Antibody Fv variants against the FKBP-type domain of Mycoplasma mobile trigger factor

The target is the FKBP-type PPIase domain of trigger factor from Mycoplasma mobile.

Target sequence: TDTVNIDYVGKIDGEEFDGGKASSHELVIGSKSFIDNFEDQLIGFKSGDKVEVKVSFPDDYHSSKFAGKKAIFDVKINDVFTKEKP

Starting antibody Fv, each chain numbered sequentially from its first residue: VH: EVQLVESGGGVVQPGRSLRLSCAASGFTFSDFYMHWVRQAPGKGPEWVAVIDYSGYVTHSADSVKGRFTISRDNSFNTLYLQMNSLGPEDTAVYYCARLPIYNALRKPREDDHFWGQGTLVTVSS VL: QSVLTQPPSVSGAPGQRVTISCTGSSSNSIGFSEVHWYQQLPGRAPKLLIFDNNKRPSGVPDRFSGSKSGTSASLAITGLQTEDEAYYYCQSYDSSLGAVVFGGGTKVTVL

Backbone model:
Amino acid sequence: TDTVNIDYVGKIDGEEFDGGKASSHELVIGSKSFIDNFEDQLIGFKSGDKVEVKVSFPDDYHSSKFAGKKAIFDVKINDVFTKEKP
Amino acid sequence: EVQLVESGGGVVQPGRSLRLSCAASGFTFSDFYMHWVRQAPGKGPEWVAVIDYSGYVTHSADSVKGRFTISRDNSFNTLYLQMNSLGPEDTAVYYCARLPIYNALRKPREDDHFWGQGTLVTVSS
Amino acid sequence: QSVLTQPPSVSGAPGQRVTISCTGSSSNSIGFSEVHWYQQLPGRAPKLLIFDNNKRPSGVPDRFSGSKSGTSASLAITGLQTEDEAYYYCQSYDSSLGAVVFGGGTKVTVL
């Protein structure tokens, strides 16, 4: 599976929120380290691509502030590579 | 495995300066935000400062702002805290810590939290 | 003055249950973000005991449990043992401060 380096900015109801923004974040596609359905929407993109990612936080999400909410993320794919770690 | 080893603590007079170091090993240091957290005798921990993985972006507690500077040298896997204008209120054990930054998307993990053994700073006449 | 409020002490006999509360001073901390708990033995660094409100790291006995409701969180220790005598701290993130925040700590005494 591929690792991506991404920048992203998320909004709920058009408003940015704390913890919804990152730069130069490495994410292993398929790792399930992020909320469901976020990683799957990055499959098939390449370096330089910009992607709109739509997610719904589950009703039982660990953060009650976001549980049941819908968010839209503007994602920039900075790099795509295969990364092996112990 | 992950190791964080602080050094540079000691007894100093009020108004003096001290520089703490934290040697990191067992992980790719340049991939992580790093923190200083202090704990005065008999008190709970108090967050002091955080630095991003590049060393470019920092944030400090109001109680130390303007006096303490967090920095890092990724080529030597070392975190620093420069402490100026020390007073008795700064007496504490200072911990180097690898703690997660807040992220609304990322599921928390048990291996997100690592602390060093601490180094004691005593500010005394 | 800790951002998160904990009772200064609790006590119990061996085998009993104790609970420790952790309350934010505003909705910007515990009502906003997940809560973690640490155990600290004298002279040692804090050790992660509970993360993400209620999850136990590998090696932490199931007699330790956490919960969160609204702006308050709780750590419970059942089957209290003498080695549980320690300080316990809650930790969260405070969005108005933009920082990690800690409770003032609770000393657990085993009678």

All structures and binding outcomes described here are computed, not measured, and would need experiments to confirm them.

The first design carries two neighbouring mutations in the third CDR loop of the heavy chain (H3), heavy-chain N103T and A104P. It is predicted to be deleterious, so the starting antibody remains the reference. N103T swaps a polar amide for a smaller, branched hydroxyl side chain, while A104P puts a rigid ring where a small methyl group was. The model finds no dependable placement on the target for either version, so there are no contacts to explain the drop, and the two mutations cannot be separated.

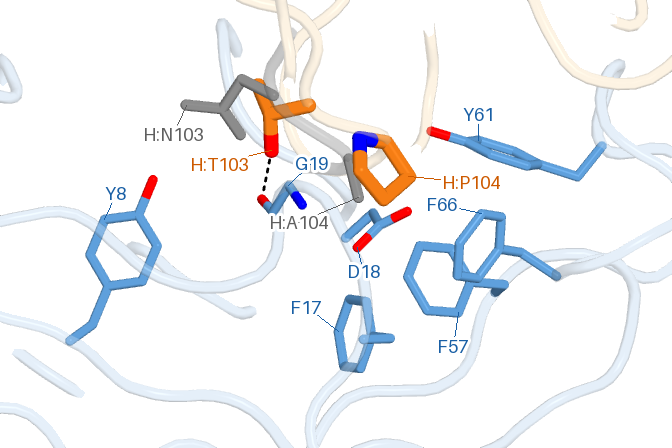
Close-up of heavy-chain N103T and A104P, with the old side chains in gray, the new ones in orange and target residues including F17, G19, Y61 and F66 in blue. Each close-up shows one of several predicted models, with close polar atoms joined by dashes; the text goes by what most predictions agree on, which may be fewer bonds.

The next design changes both chains: heavy-chain L105Q in H3 and light-chain F32I in the first light-chain CDR loop (L1). It ranks worse than the reference, which is kept. L105Q turns a greasy side chain into a polar one of similar length, and F32I gives up an aromatic ring for a smaller aliphatic group. Again neither version has a trustworthy placement, so the cause stays open.

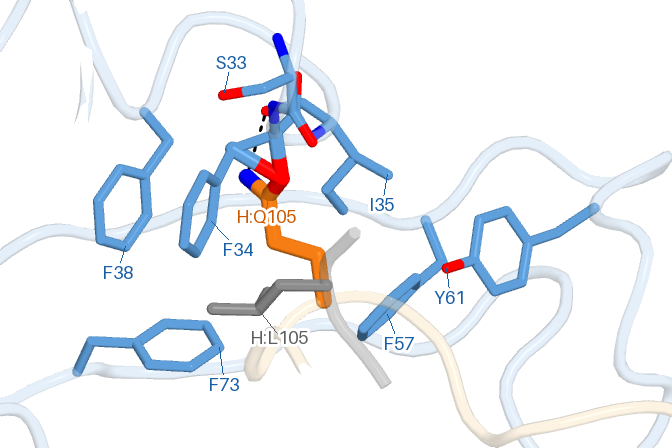
Close-up of heavy-chain L105Q, with target residues including F34, I35, F38, F57 and F73.

Heavy-chain L105Y is then paired with light-chain G31D, in L1. This design is expected to be a weaker binder, and the reference does not change. The tyrosine is bulkier than leucine and carries a hydroxyl, while the aspartate adds a side chain and a negative charge where glycine had neither. With no reliable placement before or after, the model offers no contact that would single out either mutation.

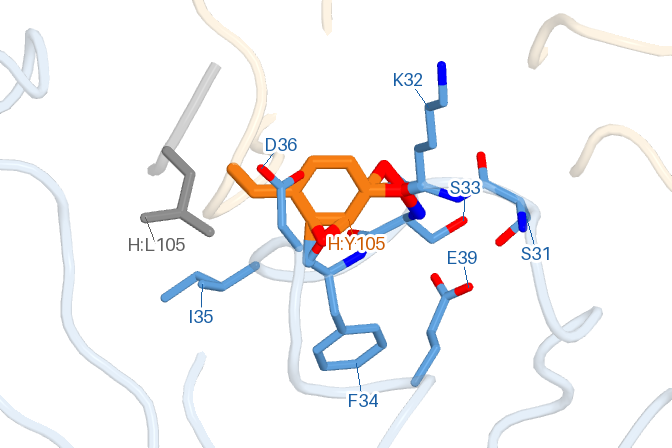
Close-up of heavy-chain L105Y, the old binder laid onto the new pose, with target residues including F34, I35, D36 and E39.

A single mutation follows at the same L1 position, light-chain G31S. It is predicted to be neutral, and the reference stays as it was. Serine is the smallest polar side chain that could be added here, and it brings no charge. The contacts are undefined in both versions, so all that can be said is that a small hydroxyl at position 31 appears to be tolerated.

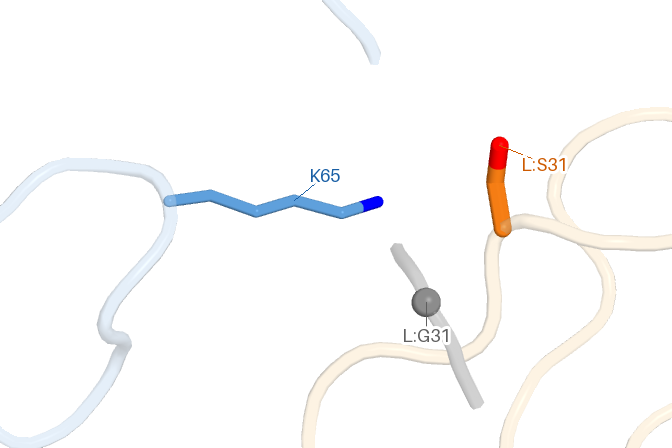
Close-up of light-chain G31S, the old binder laid onto the new pose, with target residue K65.

Heavy-chain A104Y and light-chain F32L come together in the next design. It is predicted to be harmful, and the reference is retained. A104Y replaces a methyl group with a large aromatic ring in H3; F32L removes an aromatic ring from L1 but keeps the position hydrophobic. The binding position is still unresolved in the model, so the loss cannot be assigned to the added bulk, to the missing ring or to both.

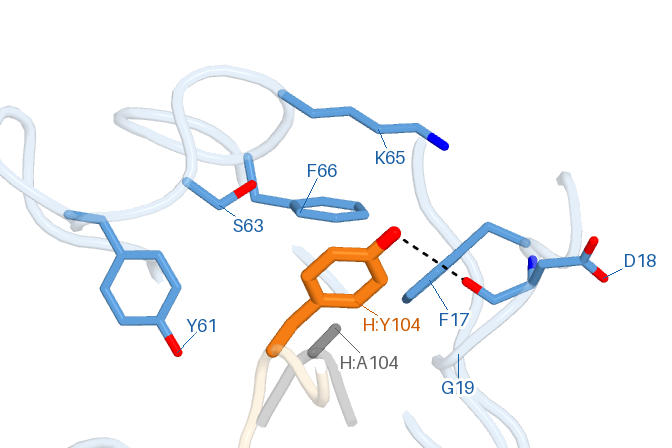
Close-up of heavy-chain A104Y, with target residues including F17, G19, Y61, K65 and F66.

Next, H3 receives heavy-chain L105P and P108T. The design ranks worse, and the starting antibody is still the reference. One mutation introduces a proline and the other removes one, so both the side chains and the stiffness of the loop change. No settled contacts exist for comparison, and the pair leaves the individual effects unknown.

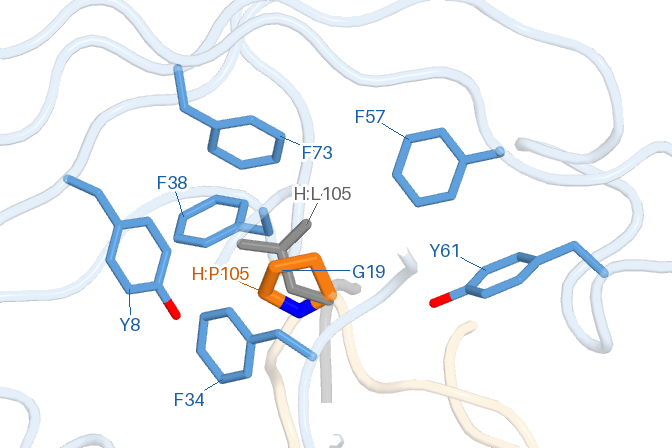
Close-up of heavy-chain L105P, with target residues including Y8, F34, F38, F57 and F73.

The following design joins heavy-chain Y53L, in the second heavy-chain CDR loop (H2), to light-chain G31E in L1. It is expected to be a stronger binder and becomes the new reference. Light-chain E31 now makes a backbone-to-backbone hydrogen bond with the target's S64; this comes from the main chain, not from the new carboxylate. Heavy-chain L53 has no lasting contact with the target. The contacts therefore don't show why the glutamate side chain itself would help, and the gain belongs to the pair.

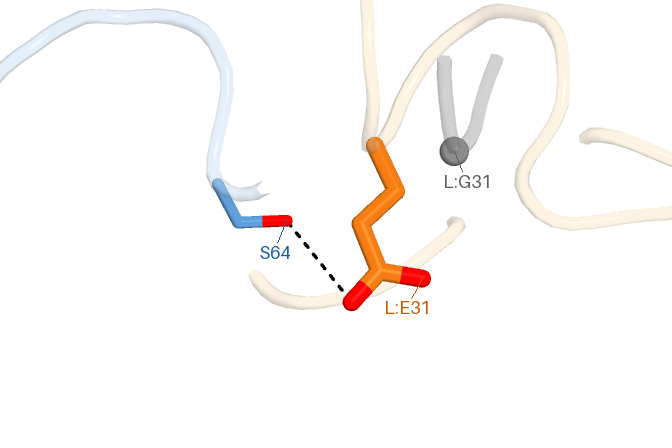
Close-up of light-chain G31E, with target residue S64.

Light-chain F32Q is tried alone on this reference. It is predicted to be deleterious and is not carried forward. In the reference, F32 lies against the target's K65, and its backbone hydrogen-bonds to S63. With glutamine, the model no longer gives a dependable placement. A likely reason is the loss of the aromatic surface that rests on the lysine, since glutamine is polar and has no ring.

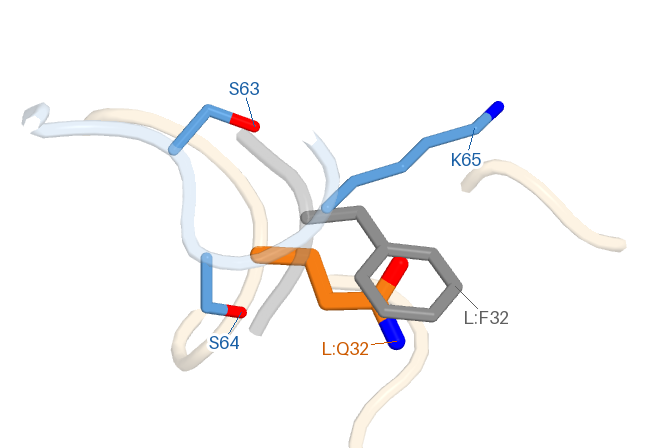
Close-up of light-chain F32Q, with target residues S63, S64 and K65.

Attention returns to H3 with heavy-chain L105Q and K107Y. This design is expected to be a far weaker binder, and the reference stands. In the reference, L105 sits among the target's Y8, F34, I35, F38, F57 and F73, with a backbone pairing to I35. K107 touches F34, forms a salt bridge with D36 and pairs through its backbone with S33. The variant has no dependable placement. Putting a polar amide into so hydrophobic a setting probably costs a good deal, but K107Y also removes a positive charge near D36, so the blame is shared.

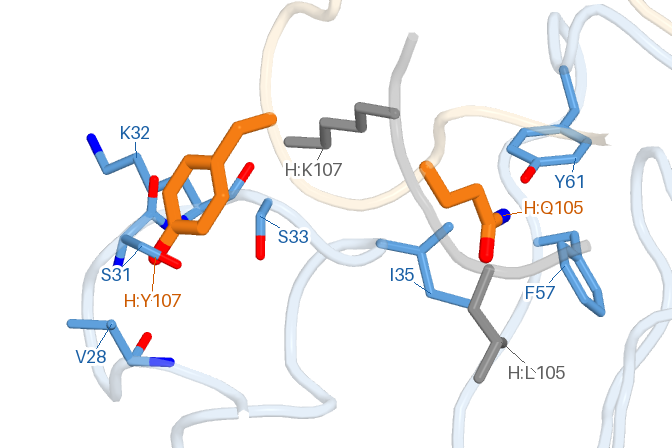
Close-up of heavy-chain L105Q and K107Y, the variant laid onto the earlier design's pose, with target residues including S33, I35, F57 and Y61.

Two H2 mutations come next, heavy-chain D52S and Y56R. The design is predicted to be beneficial and becomes the reference. Neither D52 nor Y56 had a steady contact before. Now S52 hydrogen-bonds to the target's E26 and lies against it, while R56 forms a salt bridge with D79 and covers part of F81. Charge offers a plausible reason: the arginine is opposite in sign to D79, and an acidic residue has gone from beside E26. The whole pose also shifts. Heavy-chain Y33 now reaches H25 and the backbone of E26, and L53 hydrogen-bonds to E26 through its backbone, while Y102 gives up D18 and G19. The benefit can't be divided between the two mutations.

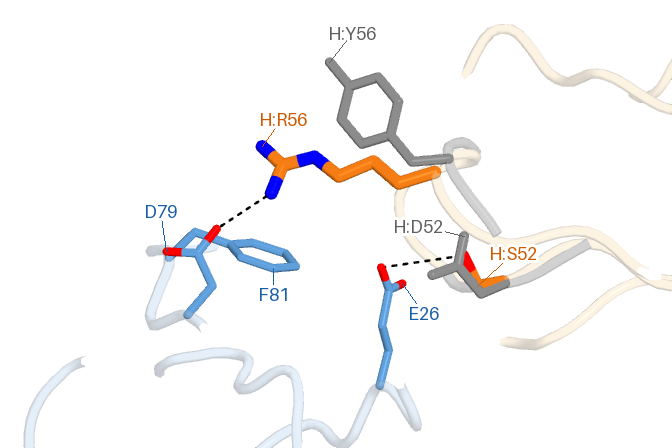
Close-up of heavy-chain D52S and Y56R, the old binder laid onto the new pose, with target residues E26, D79 and F81.

Heavy-chain Y33F, in the first CDR loop (H1), is combined with heavy-chain I101V in H3. The design ranks worse, so Y33 and I101 stay. In the reference, the Y33 side chain hydrogen-bonds to H25 and to the backbone of E26, with its ring against H25. Phenylalanine keeps the ring contact but loses both hydrogen bonds, as expected when the hydroxyl is removed. The shorter valine at 101 only grazes H25, where isoleucine had a fuller contact. Either change could contribute to the loss.

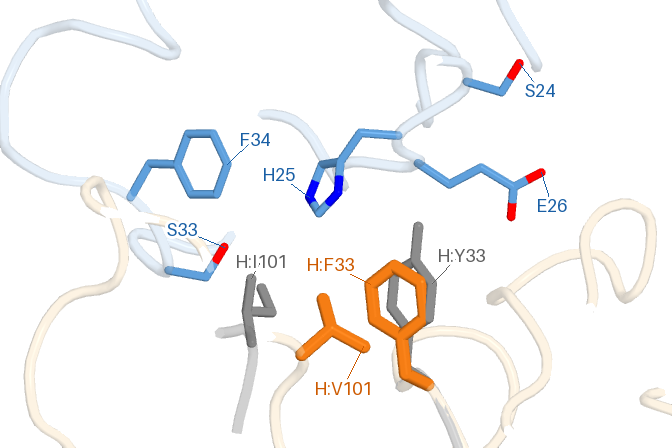
Close-up of heavy-chain Y33F and I101V, with target residues including S24, H25 and E26.

The next design makes a single L1 change, light-chain F32Y. It is predicted to be helpful and becomes the reference. The ring rests on the target's D18 and K65 both before and after, so the direct contacts of this residue do not explain the gain. Elsewhere the picture is mixed: heavy-chain Y102 picks up a hydrogen bond to D18 and contact with G19, while N103 loses its hydrogen bond to Y8 and K107 its salt bridge with D36. What the result does show is that a hydroxyl on the ring is acceptable here.

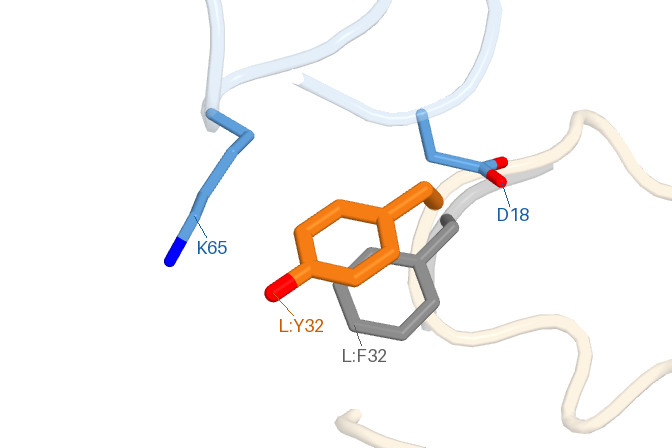
Close-up of light-chain F32Y, with target residues D18 and K65.

Heavy-chain K107P, in H3, is also tested alone. The design ranks better and is carried forward as the reference. K107 had been pairing through its backbone with S33 and touching F34 and I35; P107 gives up that pairing and sits against I35 and Y61 instead. A compact, nonpolar ring may simply suit these hydrophobic neighbours better than a charged chain whose salt bridge had already disappeared. Nearby, heavy-chain L105 regains contact with F57. On the light chain, a hydrogen bond to H62 passes from E34 to D52.

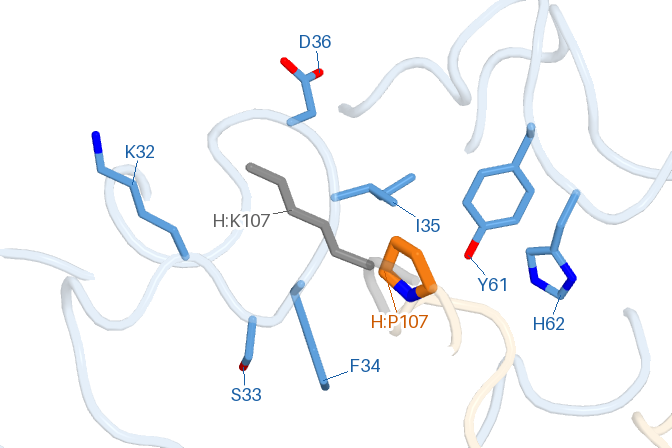
Close-up of heavy-chain K107P, with target residues including S33, F34, I35, D36 and Y61.

Four heavy-chain mutations then arrive together: G55F, R56H and V57I in H2, and Y102L in H3. The design is predicted to be strongly deleterious, and the reference is unchanged. F55 finds no steady partner, just like the glycine before it. H56 loses both the salt bridge with D79 and the contact with F81. I57 keeps S24 and adds E26, so it shows no obvious fault. L102 loses the hydrogen bond to D18 and the contacts with D18 and G19, which fits the loss of tyrosine's hydroxyl and ring. The two clearest losses are thus at 56 and 102, but the design cannot say how much each one matters.

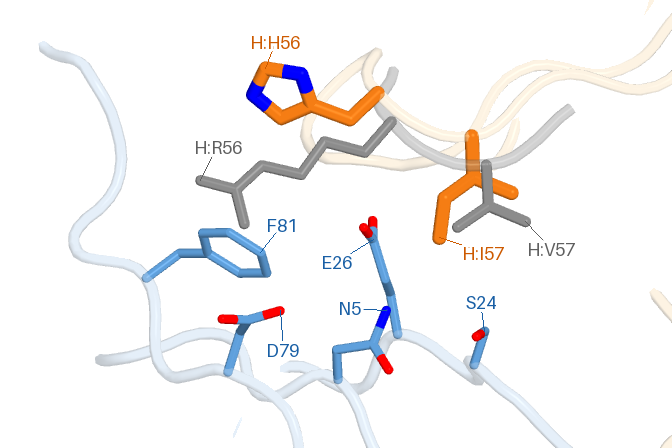
Close-up of heavy-chain R56H and V57I, with target residues including S24, E26, D79 and F81.

Another group of four follows: heavy-chain S54T and T58K in H2, heavy-chain N103T in H3 and light-chain S33T in L1. It is expected to be a stronger binder and becomes the reference. T54 keeps the hydrogen bonds to E26 and the contact with F81, and now also lies against E26. T103 keeps the hydrogen bond to Y8 and the contact with F34, and its side chain adds a hydrogen bond to the backbone of G19. K58 and light-chain T33 have no steady contacts, and neither did the residues they replace. The extra contacts at 54 and 103 may account for the gain, even though R56 loses its salt bridge with D79. N103T was also part of the first design, alongside A104P, so its effect has never been seen alone.

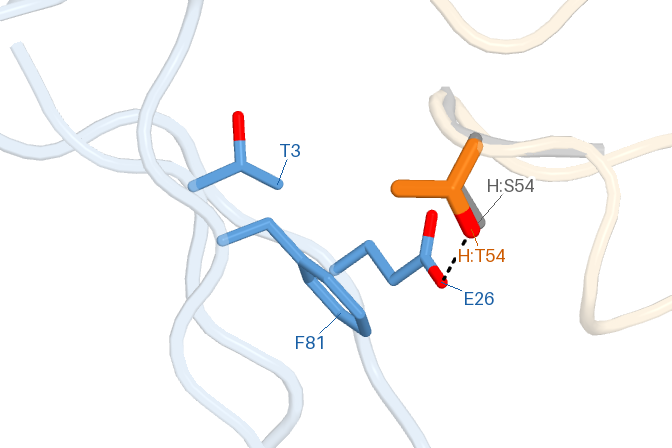
Close-up of heavy-chain S54T, with target residues T3, E26 and F81.

Light-chain Y32K, in L1, is tried by itself. It is predicted to be neutral, so the reference keeps its tyrosine. Y32 rests on D18 and K65; K32 stays on D18 and forms a salt bridge with it, but leaves K65. Heavy-chain Y102 also loses its hydrogen bond to D18. A new attraction between opposite charges, offset by these losses, would fit a result with no net change.

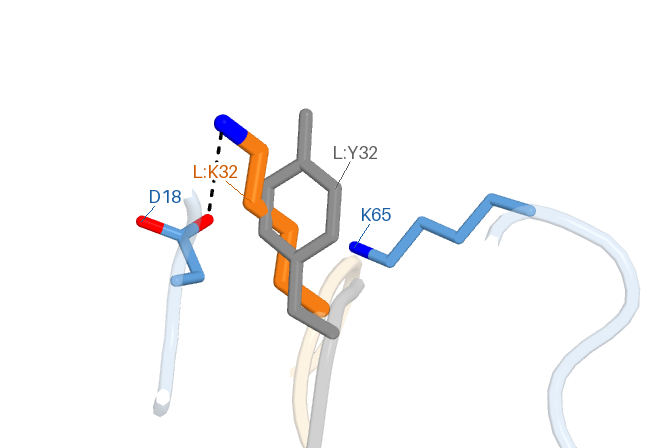
Close-up of light-chain Y32K, with target residues D18 and K65.

Heavy-chain G55K in H2 is now joined by heavy-chain A104Y in H3. The design ranks worse and is set aside. G55 makes only slight contact with E26, and the lysine has no steady contact at all. At 104, both alanine and tyrosine touch F17, G19 and F66 and hydrogen-bond to Y61 through the backbone, but tyrosine loses the backbone pairing with G19. Its bulk may keep the loop from coming as close. Contacts from Y33 to H25 and from V57 to S24 also vanish, and the two mutations remain entangled.

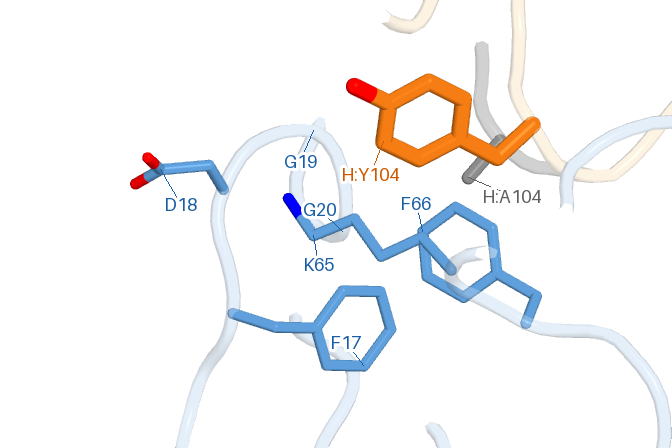
Close-up of heavy-chain A104Y, with target residues including F17, D18, G19, K65 and F66.

The next pair is heavy-chain Y33T in H1 and L105R in H3. This design is predicted to be severely harmful, and the reference stays in place. T33 has no steady contact, whereas Y33 lay against H25 and hydrogen-bonded to the backbone of E26. L105 had filled a hydrophobic site made by Y8, F34, I35, F38 and F73; R105 abandons all of it, along with the backbone pairing to I35, and keeps only a backbone hydrogen bond to Y61. A positive charge is a poor match for such greasy surroundings, though the loss of Y33 probably adds to the damage.

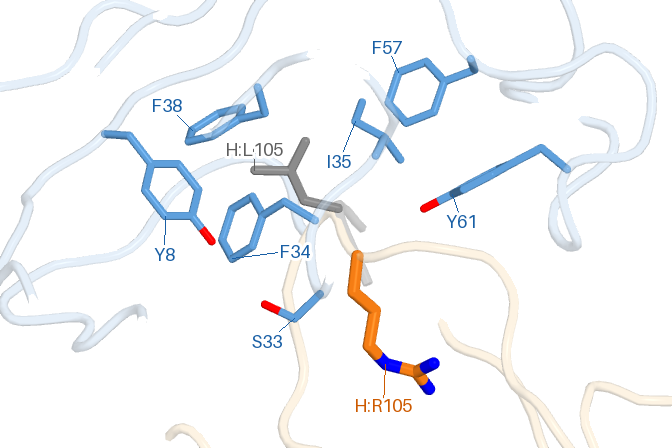
Close-up of heavy-chain L105R, with target residues including Y8, F34, I35, F38 and F57.

The best design overall is the one that introduced heavy-chain S54T, T58K and N103T with light-chain S33T, on top of the mutations already carried forward. It ranks far better than the starting antibody, and its modelled placement on the target is confident.

Best design: VH: EVQLVESGGGVVQPGRSLRLSCAASGFTFSDFYMHWVRQAPGKGPEWVAVISLTGRVKHSADSVKGRFTISRDNSFNTLYLQMNSLGPEDTAVYYCARLPIYTALRPPREDDHFWGQGTLVTVSS VL: QSVLTQPPSVSGAPGQRVTISCTGSSSNSIEYTEVHWYQQLPGRAPKLLIFDNNKRPSGVPDRFSGSKSGTSASLAITGLQTEDEAYYYCQSYDSSLGAVVFGGGTKVTVL

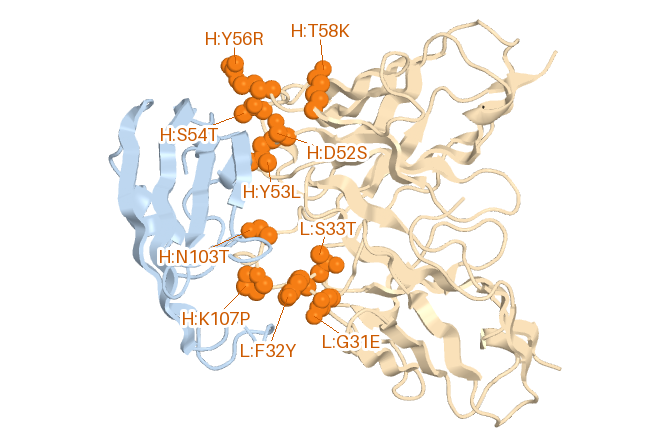
The whole final complex, with the target in pale blue, the binder in pale orange and the side chains that differ from the start shown as orange spheres.

The predictions suggest that this target wants, above all, a hydrophobic anchor from H3. Heavy-chain L105 fills that role among Y8, F34, I35, F38 and F73. Glutamine, tyrosine, proline and arginine there all rank worse, though always alongside another mutation. Beside it, position 104 favors the small alanine, which fits against F17, G19 and F66; proline and tyrosine both fare worse, again only in combinations. Position 107 favors proline over lysine, and that comparison is clean. Tyrosine at 102 and threonine at 103 supply hydrogen bonds around D18, G19 and Y8, but neither has been tested in isolation.

Along the target strand that holds H25 and E26, the model favors side chains that combine contact surface with hydrogen bonding. Heavy-chain Y33 does both, and the designs with phenylalanine or threonine there rank worse. S52 and T54 hydrogen-bond to E26, and arginine at 56 covers F81. Enlarging G55 brings no steady contact in either design that tries it.

On the light chain, position 32 favors an aromatic side chain over D18 and K65. Tyrosine is better than phenylalanine, glutamine is worse than phenylalanine, and lysine matches tyrosine by gaining a salt bridge with D18. Position 31 tolerates serine and accepts glutamate in a successful pair, while the design with aspartate ranks worse.

The things to avoid, then, are polar or charged groups at heavy-chain 105, bulk at 104 and the loss of the tyrosine at 33. The first and last of these are best treated as strong suspicions, and so is the second, because none of those positions was ever changed alone.